# Side-chain replacements in a minibinder against a DjlA domain protein

The target was a co-chaperone DjlA N-terminal domain-containing protein from a Verrucomicrobiales bacterium. Its site combined an acidic stretch, a loop with accessible backbone, and a hydrophobic helical patch edged by basic residues.

Target sequence: MGFMDFFGEKKKETGEPPAGTPEASQEQINMACAALLLEVAEADYADDPEETRAIISALETHLCLKHSEVQTLLEKAKAETPGATDLFPYTHLINENLDHEDKCAILTAMWRVAFADGNIDKYEELLIRRVQDLLRLDHSDFITAKQAARPPQN

Starting minibinder, 86 residues: SNPGGESPEERLARRHRRQALVIFMEILEEMKENGGEADFDKYSEKMKEMSLEEVMESLRFFYPEGTLAYEVLKMFIEELFRRRNQ

Predicted complex (target, then binder):
């Protein structure tokens, strides 16, 4: 009894203090991902159709949300992100709840938004580098995500 | 407020924050290349429309307090504004 309790059993018997409810936590994770993608997008109030399509596609793909759910999420994120004081609440939620593969998928999604209107500007690249660091990913993850997001070459 | 959720003042702050990230990375790269030094006058000019408070808010937005990058940038920025106010 005491030995196993000491070493391994996460207080699984504890309902869920560390985990929070999956539904509530998932909505917050979805918001964090949407906020990061919106931060990549240029000039939020001019709504670039190519960037908007890329954000919607990325959220549908990586969060497994229906189109209508993504649109609702984006409207909420657009209303909330101007008040954000830093990126850390978003990246903290992602770090606490998503594994390495999912975090790399977020970087790939950010790169796809950046590629959506053609040229990647300096802010977009530097933001993605900051997010890579905040998500505790390494430089090879950054490069791999960029390559995965590149438009087909012709 | 508008349906986009940003006031004109928030929009300006967001634009300044985006400019600041580019400047922070330029400062850090210049310091790497020049043995820890960067040109105060150059970056004072690039940030001429920003207050110390705005620049520090932008720094905290992208760099967690207590990290090496935060502390290096904070020291440079504080000295930059000290020189501007002489």
């Amino acid at each position: 009894m005491g030995f196993m309790d000491f070493f391994g059993e996460k207080k699984k018997e504890t309902g869920e203090p560390p985990a929070g409810t999956p539904e509530a936590s998932q909505e917050q994770i979805n918001m964090a991902c949407a906020a990061l993608l919106l931060e990549v997008a240029e000039a939020d109030y001019a709504d670039d159709p190519e960037e908007t399509r890329a954000i919607i596609s990325a959220l549908e793909t990586h969060l497994c949300l229906k189109h209508s759910e993504v649109q609702t999420l984006l409207e909420k994120a657009k209303a909330e992100t101007p008040g954000a004081t830093d990126l850390f609440p978003y990246t903290h939620l992602i770090n606490e709840n998503l594994d390495h593969e999912d975090k790399c998928a977020i970087l790939t999604a950010m790169w796809r938004v950046a590629f959506a209107d053609g040229n990647i500007d300096k802010y977009e690249e530097l933001l993605i580098r900051r997010v890579q660091d905040l998500l505790r990913l390494d430089h090879s993850d950054f490069i791999t995500a960029k390559q995965a997001a590149r438009p087909p070459q012709n | 407020s508008n349906p986009g959720g940003e006031s004109p003042e928030e929009r300006l702050a967001r634009r300044h924050r985006r400019q600041a990230l580019v400047i922070f990375m330029e400062i850090l790269e210049e310091m790497k290349e020049n043995g820890g030094e960067a040109d105060f006058d150059k970056y004072s000019e690039k940030m001429k429309e920003m207050s110390l408070e705005e620049v520090m808010e932008s720094l905290r937005f992208f760099y967690p307090e207590g990290t090496l990058a935060y502390e290096v940038l904070k020291m440079f920025i504080e000295e930059l504004f000290r020189r501007r106010n002489q």

All structures and outcomes described here came from model predictions, not from experiments.

The binder's first helix lay across the acidic stretch (target Glu39 to Asp44) and the hydrophobic patch (target Tyr123, Leu126 and Leu127). The end of its third helix met the loop around target Leu87. Each mutant carried one replacement in the template, meaning the best binder up to that point.

## Around the hydrophobic patch

The first mutant changed valine 22 to tryptophan in helix 1, where the valine rested against target Lys122, Tyr123 and Leu126. Computed binding went down sharply, and the binder could no longer be placed reliably. The indole was probably too bulky for a space that suited a small branched side chain.

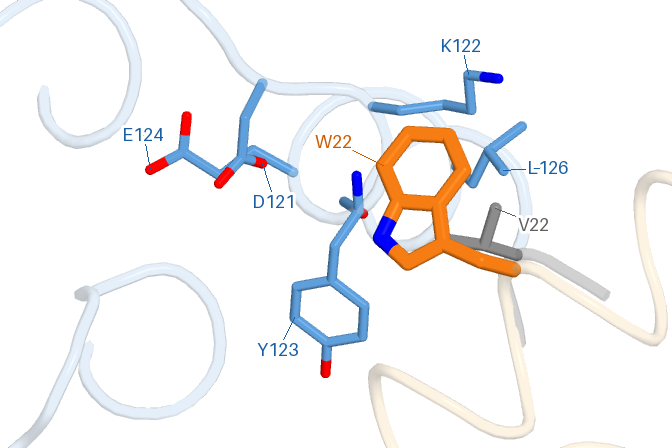
Valine 22 to tryptophan, overlaid on the template's pose, with the old side chain gray, the new one orange and target residues, including Lys122, Tyr123 and Leu126, blue. These views use one predicted model apiece and draw its polar contacts as dashes; the text follows the consensus of the predictions, so the two can differ.

In the loop after helix 3, proline 64 to glutamine replaced a ring that touched target Leu134. The predicted effect was strongly negative. No dependable complex emerged, perhaps because proline had both supplied a nonpolar contact and held the loop in shape.

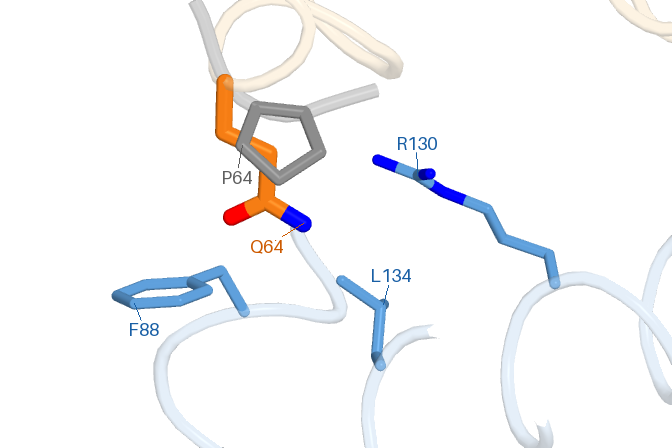
Proline 64 to glutamine, with target Phe88, Arg130 and Leu134.

Valine 22 to isoleucine added one carbon to the side chain facing target Lys122, Tyr123 and Leu126. This was predicted to be tolerated, with no real change, and the template kept valine. Isoleucine held all three contacts, presumably because it shares valine's branched shape, although binder Glu6 left target Pro82.

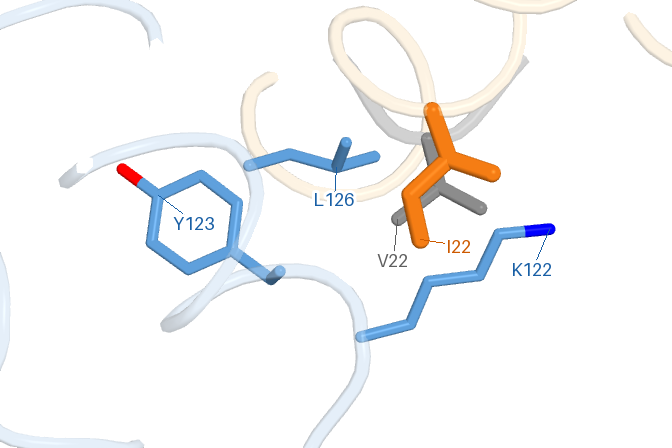
Valine 22 to isoleucine beside target Lys122, Tyr123 and Leu126.

## The acidic stretch and the neighboring loop

Arginine 14 to methionine removed a helix 1 charge that formed a salt bridge with target Asp44. The mutant was inferior by the score. Methionine only grazed target Glu42. Binder Arg18 also traded its backbone hydrogen bonds for a salt bridge with target Asp121, so the cost may have extended beyond the lost charge pair.

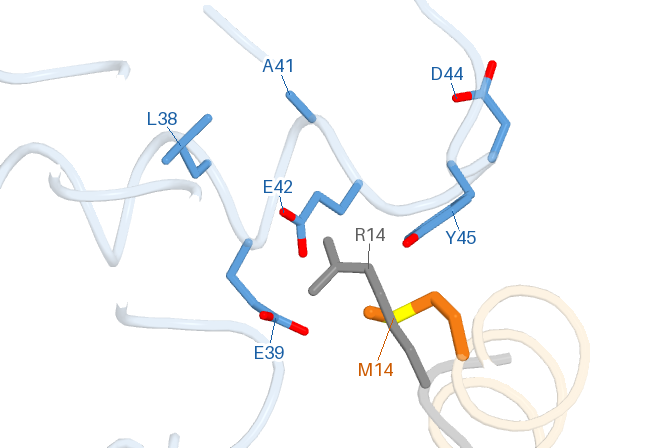
Arginine 14 to methionine near target Glu39, Glu42 and Asp44.

On helix 3, glutamate 57 to arginine reversed the charge of a residue that just brushed target Thr85. Computed binding went up, and this mutant became the template. Arginine made the same marginal contact, so direct interactions did not explain the gain. A better long-range match to the target's acidic residues was one possibility.

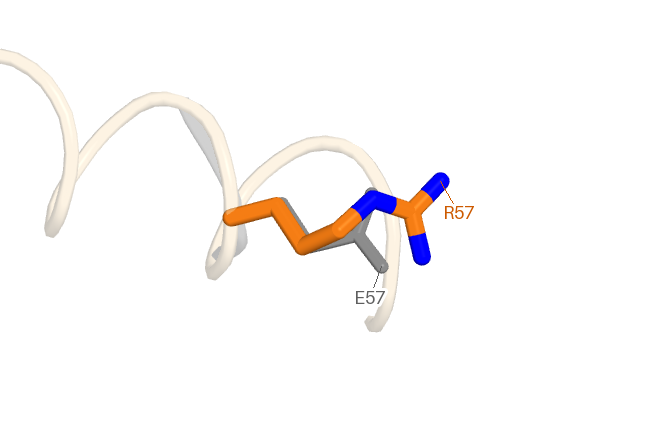
Glutamate 57 to arginine, with no target residue near enough to be drawn.

Arginine 18 to alanine shortened a helix 1 residue that hydrogen-bonded to the backbone of target Glu39 and Ala41, paired with Glu42 and leaned on Tyr123. It was predicted to be severely damaging. Alanine kept only the Tyr123 contact and the binder shifted, suggesting that the arginine's polar network had fixed the helix in place.

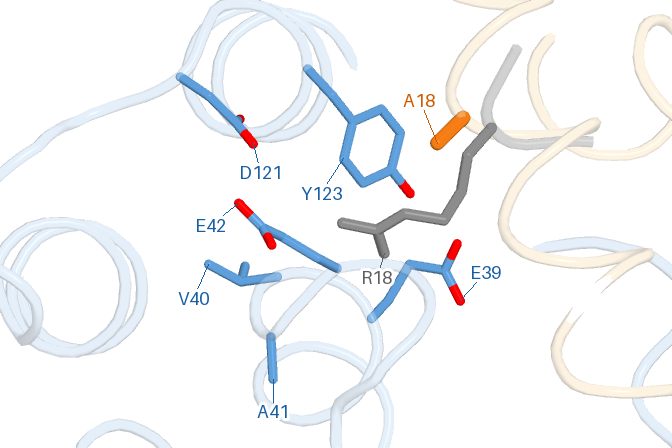
Arginine 18 to alanine among target Glu39, Ala41, Glu42 and Tyr123.

Next came arginine 14 to leucine. In this template, the arginine lay against target Ala43 and hydrogen-bonded to its backbone. The predicted effect was negative. Leucine hardly reached Ala43 and the binder moved, plausibly because a hydrocarbon side chain offered neither a hydrogen bond nor a charge to this acidic loop.

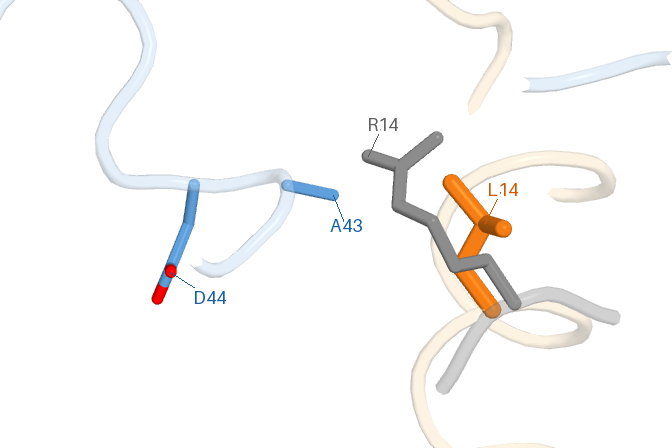
Arginine 14 to leucine, with target Ala43 and Asp44.

One helical turn along, arginine 17 to asparagine replaced the salt-bridge partner of target Glu39. Computed binding fell steeply. Asparagine, probably too short and lacking the needed charge, found no lasting contact. The binder settled differently, with its Met25 reaching target Arg129 and its Phe61 leaving target Ala84.

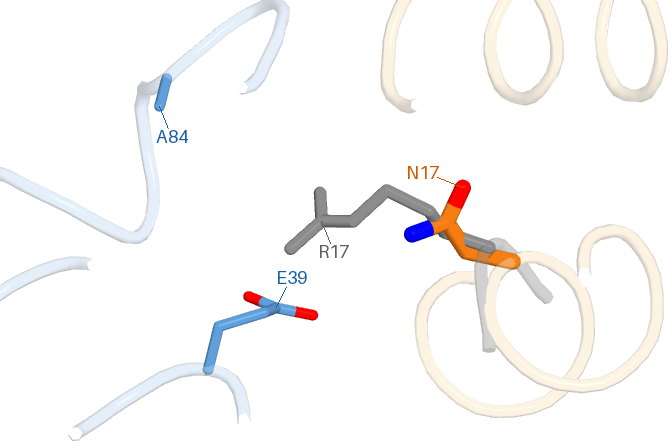
Arginine 17 to asparagine, shown with target Glu39 and Ala84.

## The center of the interface

Phenylalanine 61 to glutamine altered a helix 3 residue that contacted target Glu39 and Ala84 through Leu87, and shared a main-chain hydrogen bond with Leu87. By the score, the mutant was far inferior. The hydrogen bond survived, but packing against Glu39 and Leu87 did not, which pointed to the value of the ring's nonpolar surface. A new salt bridge from binder Arg14 to target Glu42 did not compensate.

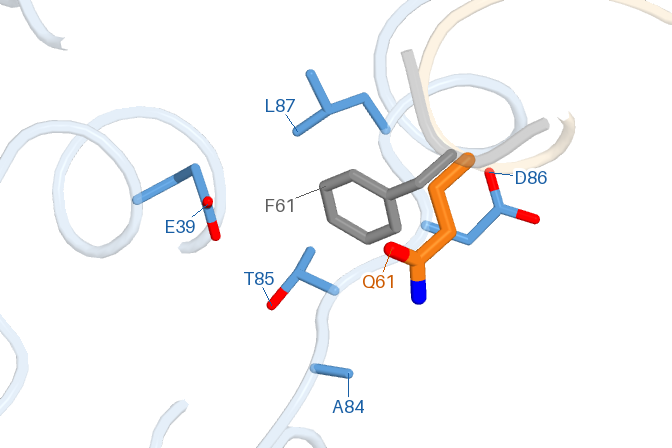
Phenylalanine 61 to glutamine beside target Glu39 and Ala84 through Leu87.

The adjacent replacement was phenylalanine 62 to methionine. The ring sat among target Leu87, Tyr123 and Leu127, while the residue's backbone hydrogen-bonded to target Arg130. This was predicted to be highly damaging, and the binding mode became uncertain. A flexible chain apparently could not substitute for the broad, rigid ring, despite being hydrophobic.

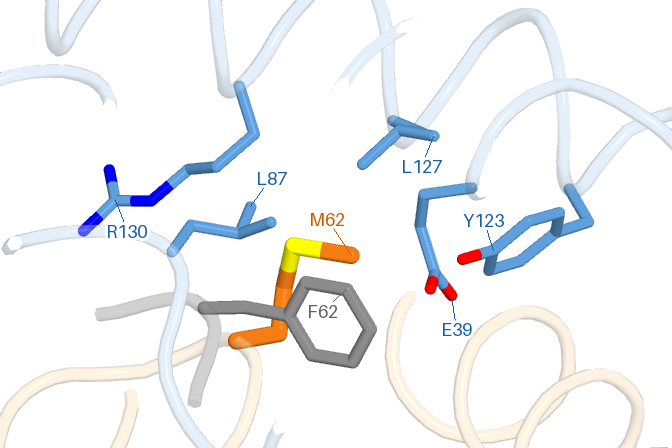
Phenylalanine 62 to methionine among target Leu87, Tyr123, Leu127 and Arg130.

Leucine 21 to glutamine put an amide where helix 1 pressed against target Tyr123, Leu126, Leu127 and Arg130. The predicted effect was large and negative. No trustworthy arrangement was found, consistent with the cost of burying a polar group against a mostly nonpolar surface.

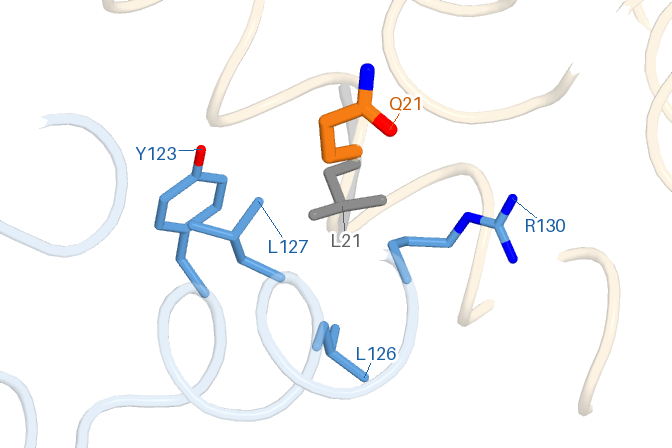
Leucine 21 to glutamine, overlaid on the template's pose, with target Tyr123, Leu126, Leu127 and Arg130.

## The binder's N-terminal edge

Arginine 14 to tyrosine placed an aromatic ring at the position bonded to the backbone of target Ala43. Computed binding went down. Tyrosine did hydrogen-bond to the backbone of target Glu39, and it touched Glu42, Ala43 and Tyr45. Like methionine and leucine, however, it was neutral, so lost positive charge was the likeliest common cause.

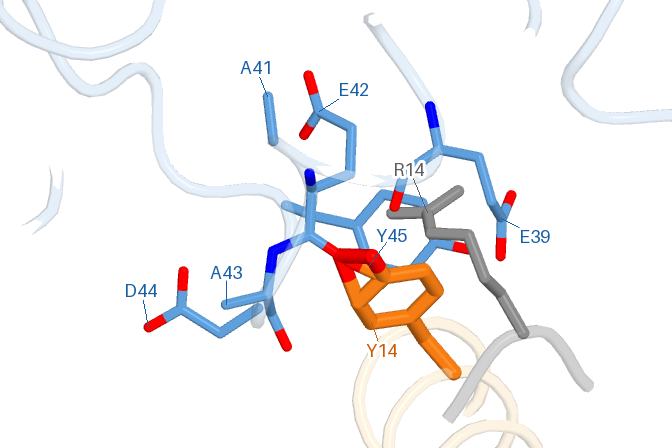
Arginine 14 to tyrosine near target Glu39, Glu42, Ala43 and Tyr45.

Early in helix 1, glutamate 10 to lysine reversed a charge that rested on target Pro82. This mutant was inferior by the score. Lysine had no stable partner on the target, and losing the proline contact may have mattered. Extra positive charge was evidently not favored everywhere.

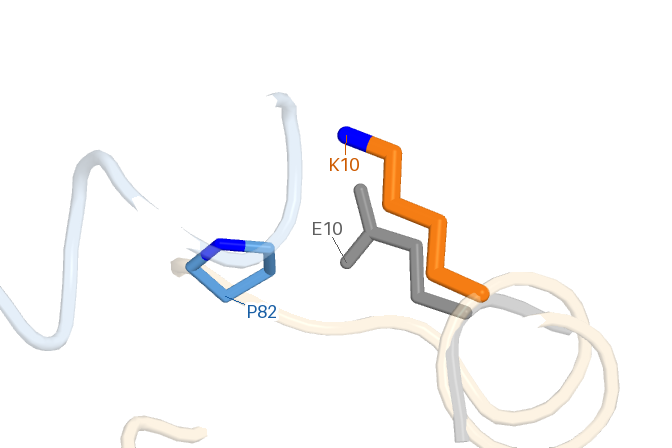
Glutamate 10 to lysine, with target Pro82.

Glutamate 6 to lysine made the same reversal in the preceding loop, where the glutamate only skimmed target Pro82. Computed binding stayed about level, and the replacement was not carried forward. Lysine touched target Asp44 and binder Arg18 gained a salt bridge with target Asp121, but these contacts brought no apparent net benefit.

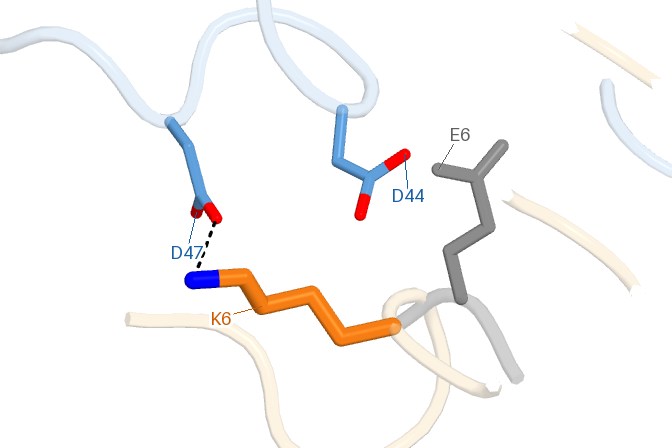
Glutamate 6 to lysine, with the old binder overlaid on the new pose beside target Asp44 and Asp47.

## The hydrophobic face and its rim

Leucine 21 to isoleucine moved a branch point in the side chain lying on target Tyr123, Leu126, Leu127 and Arg130. Computed binding dropped heavily. Isoleucine retained only Tyr123, and the binder shifted, separating its Phe62 from target Tyr123 and its Tyr63 from target Arg130. Together with the glutamine mutant, this suggested that the position needed leucine's shape as well as its hydrophobicity.

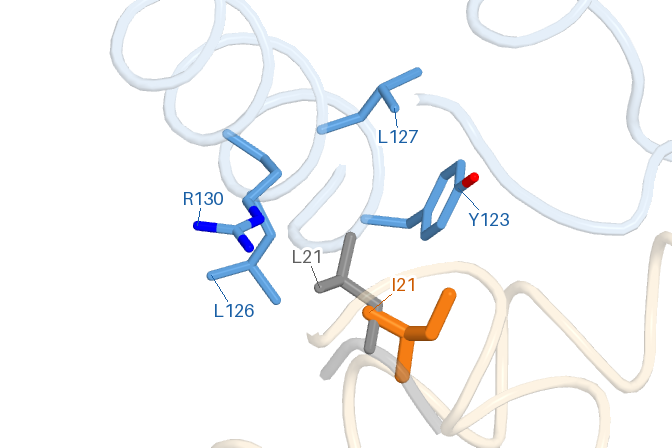
Leucine 21 to isoleucine among target Tyr123, Leu126, Leu127 and Arg130.

Methionine 25 to aspartate introduced a short acid where helix 1 touched target Leu126. It was predicted to be advantageous and joined Arg57 in the template. Aspartate kept the Leu126 contact, while binder Glu26 lost its salt bridge with target Lys122. The contacts offered no clear explanation, though a negative charge may have suited nearby target Lys122 and Arg129.

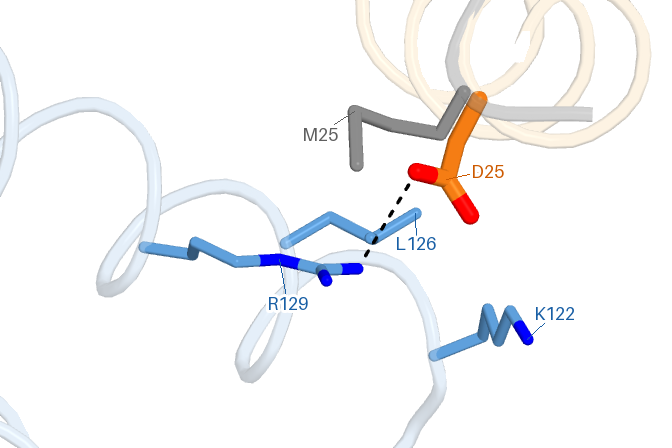
Methionine 25 to aspartate near target Lys122, Leu126 and Arg129.

Phenylalanine 61 to methionine exchanged the ring lying on target Glu39 and Ala84 through Leu87 for a flexible chain. The predicted effect was negative. Methionine preserved those contacts and the main-chain hydrogen bond, although binder Glu10 left target Pro82. It probably covered the surface better than glutamine had, but less fully than phenylalanine.

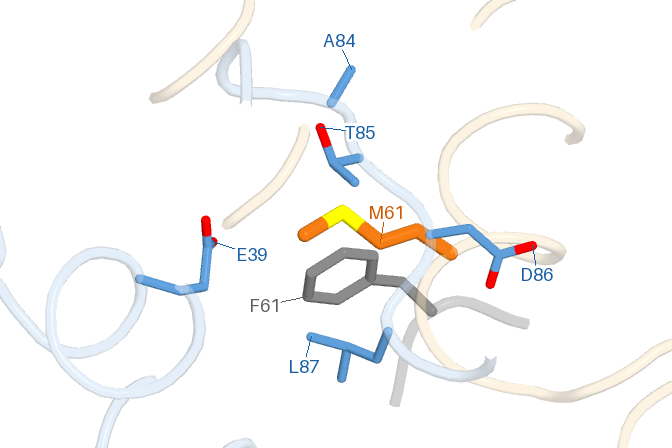
Phenylalanine 61 to methionine, with target Glu39 and Ala84 through Leu87.

Valine 22 to methionine lengthened the side chain nestled against target Lys122, Tyr123 and Leu126. By the score, the result was inferior. Methionine lost Tyr123, and binder Glu10 and Phe61 parted from target Pro82 and Ala84, respectively. Alongside tryptophan and isoleucine, this implied a preference for a compact, beta-branched residue.

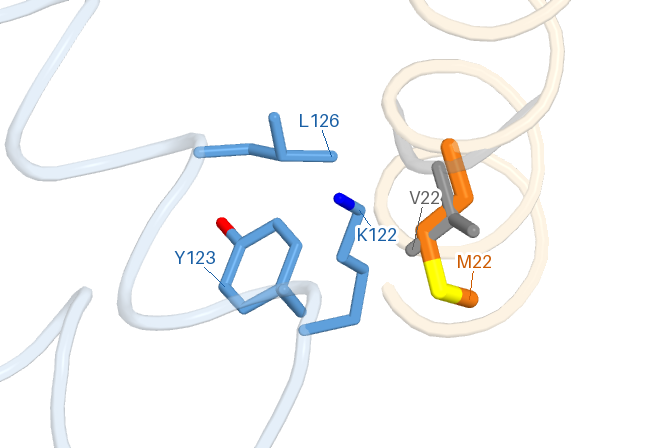
Valine 22 to methionine beside target Lys122, Tyr123 and Leu126.

In the loop after helix 3, tyrosine 63 to glutamate replaced a ring that lay against target Arg130. Computed binding went down. Glutamate formed a salt bridge with Arg130, and binder Asp25 gained one with target Lys122. Such pairs compete with water, and here they were probably worth less than the ring's packing against arginine.

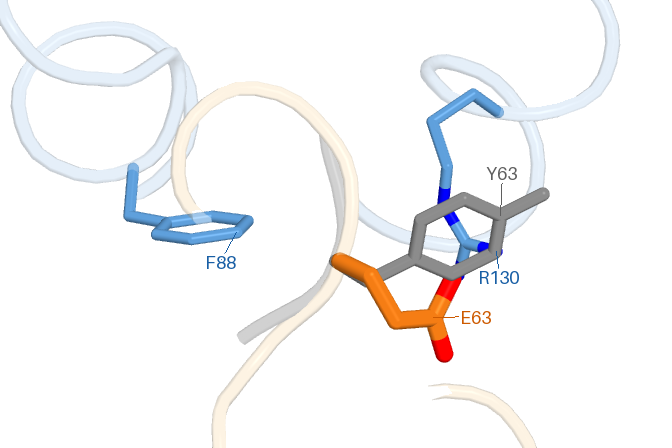
Tyrosine 63 to glutamate, with target Phe88 and Arg130.

## The whole interface

The best design combined glutamate 57 to arginine with methionine 25 to aspartate. It was far superior to the start by the score, and its interface was predicted with confidence.

Final sequence: SNPGGESPEERLARRHRRQALVIFDEILEEMKENGGEADFDKYSEKMKEMSLEEVMRSLRFFYPEGTLAYEVLKMFIEELFRRRNQ

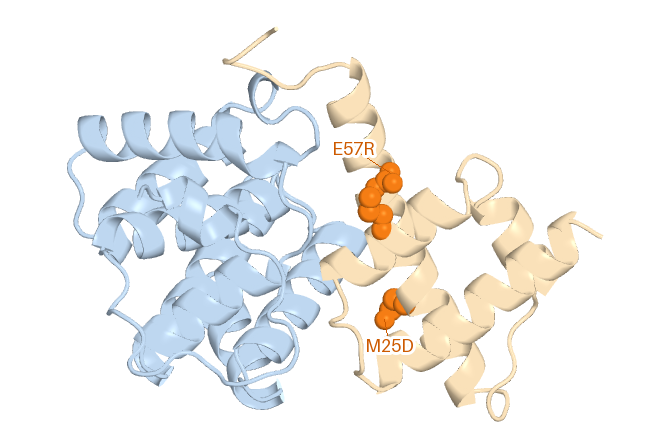
The final complex, with the target pale blue, the binder pale orange and the replaced side chains, Asp25 and Arg57, as orange spheres.

The predictions favored a closely fitted nonpolar center. On the binder, that meant leucine at 21 and valine or isoleucine at 22 against the target's hydrophobic patch, with phenylalanines at 61 and 62 around target Leu87. Beside them, binder Tyr63 and Pro64 covered target Arg130 and Leu134.

The target's acidic stretch was best served by binder arginines at 14, 17 and 18, which could reach both carboxylates and backbone carbonyls. At the rim, aspartate at 25 and arginine at 57 were favored, possibly for matching the surrounding charge.

The changes to avoid, by these predictions, were neutralizing those helix 1 arginines, placing lysine at 10, putting a long or bulky residue at 22, altering polarity or branching at 21, and giving up the rings at 61 through 64, even in exchange for a salt bridge.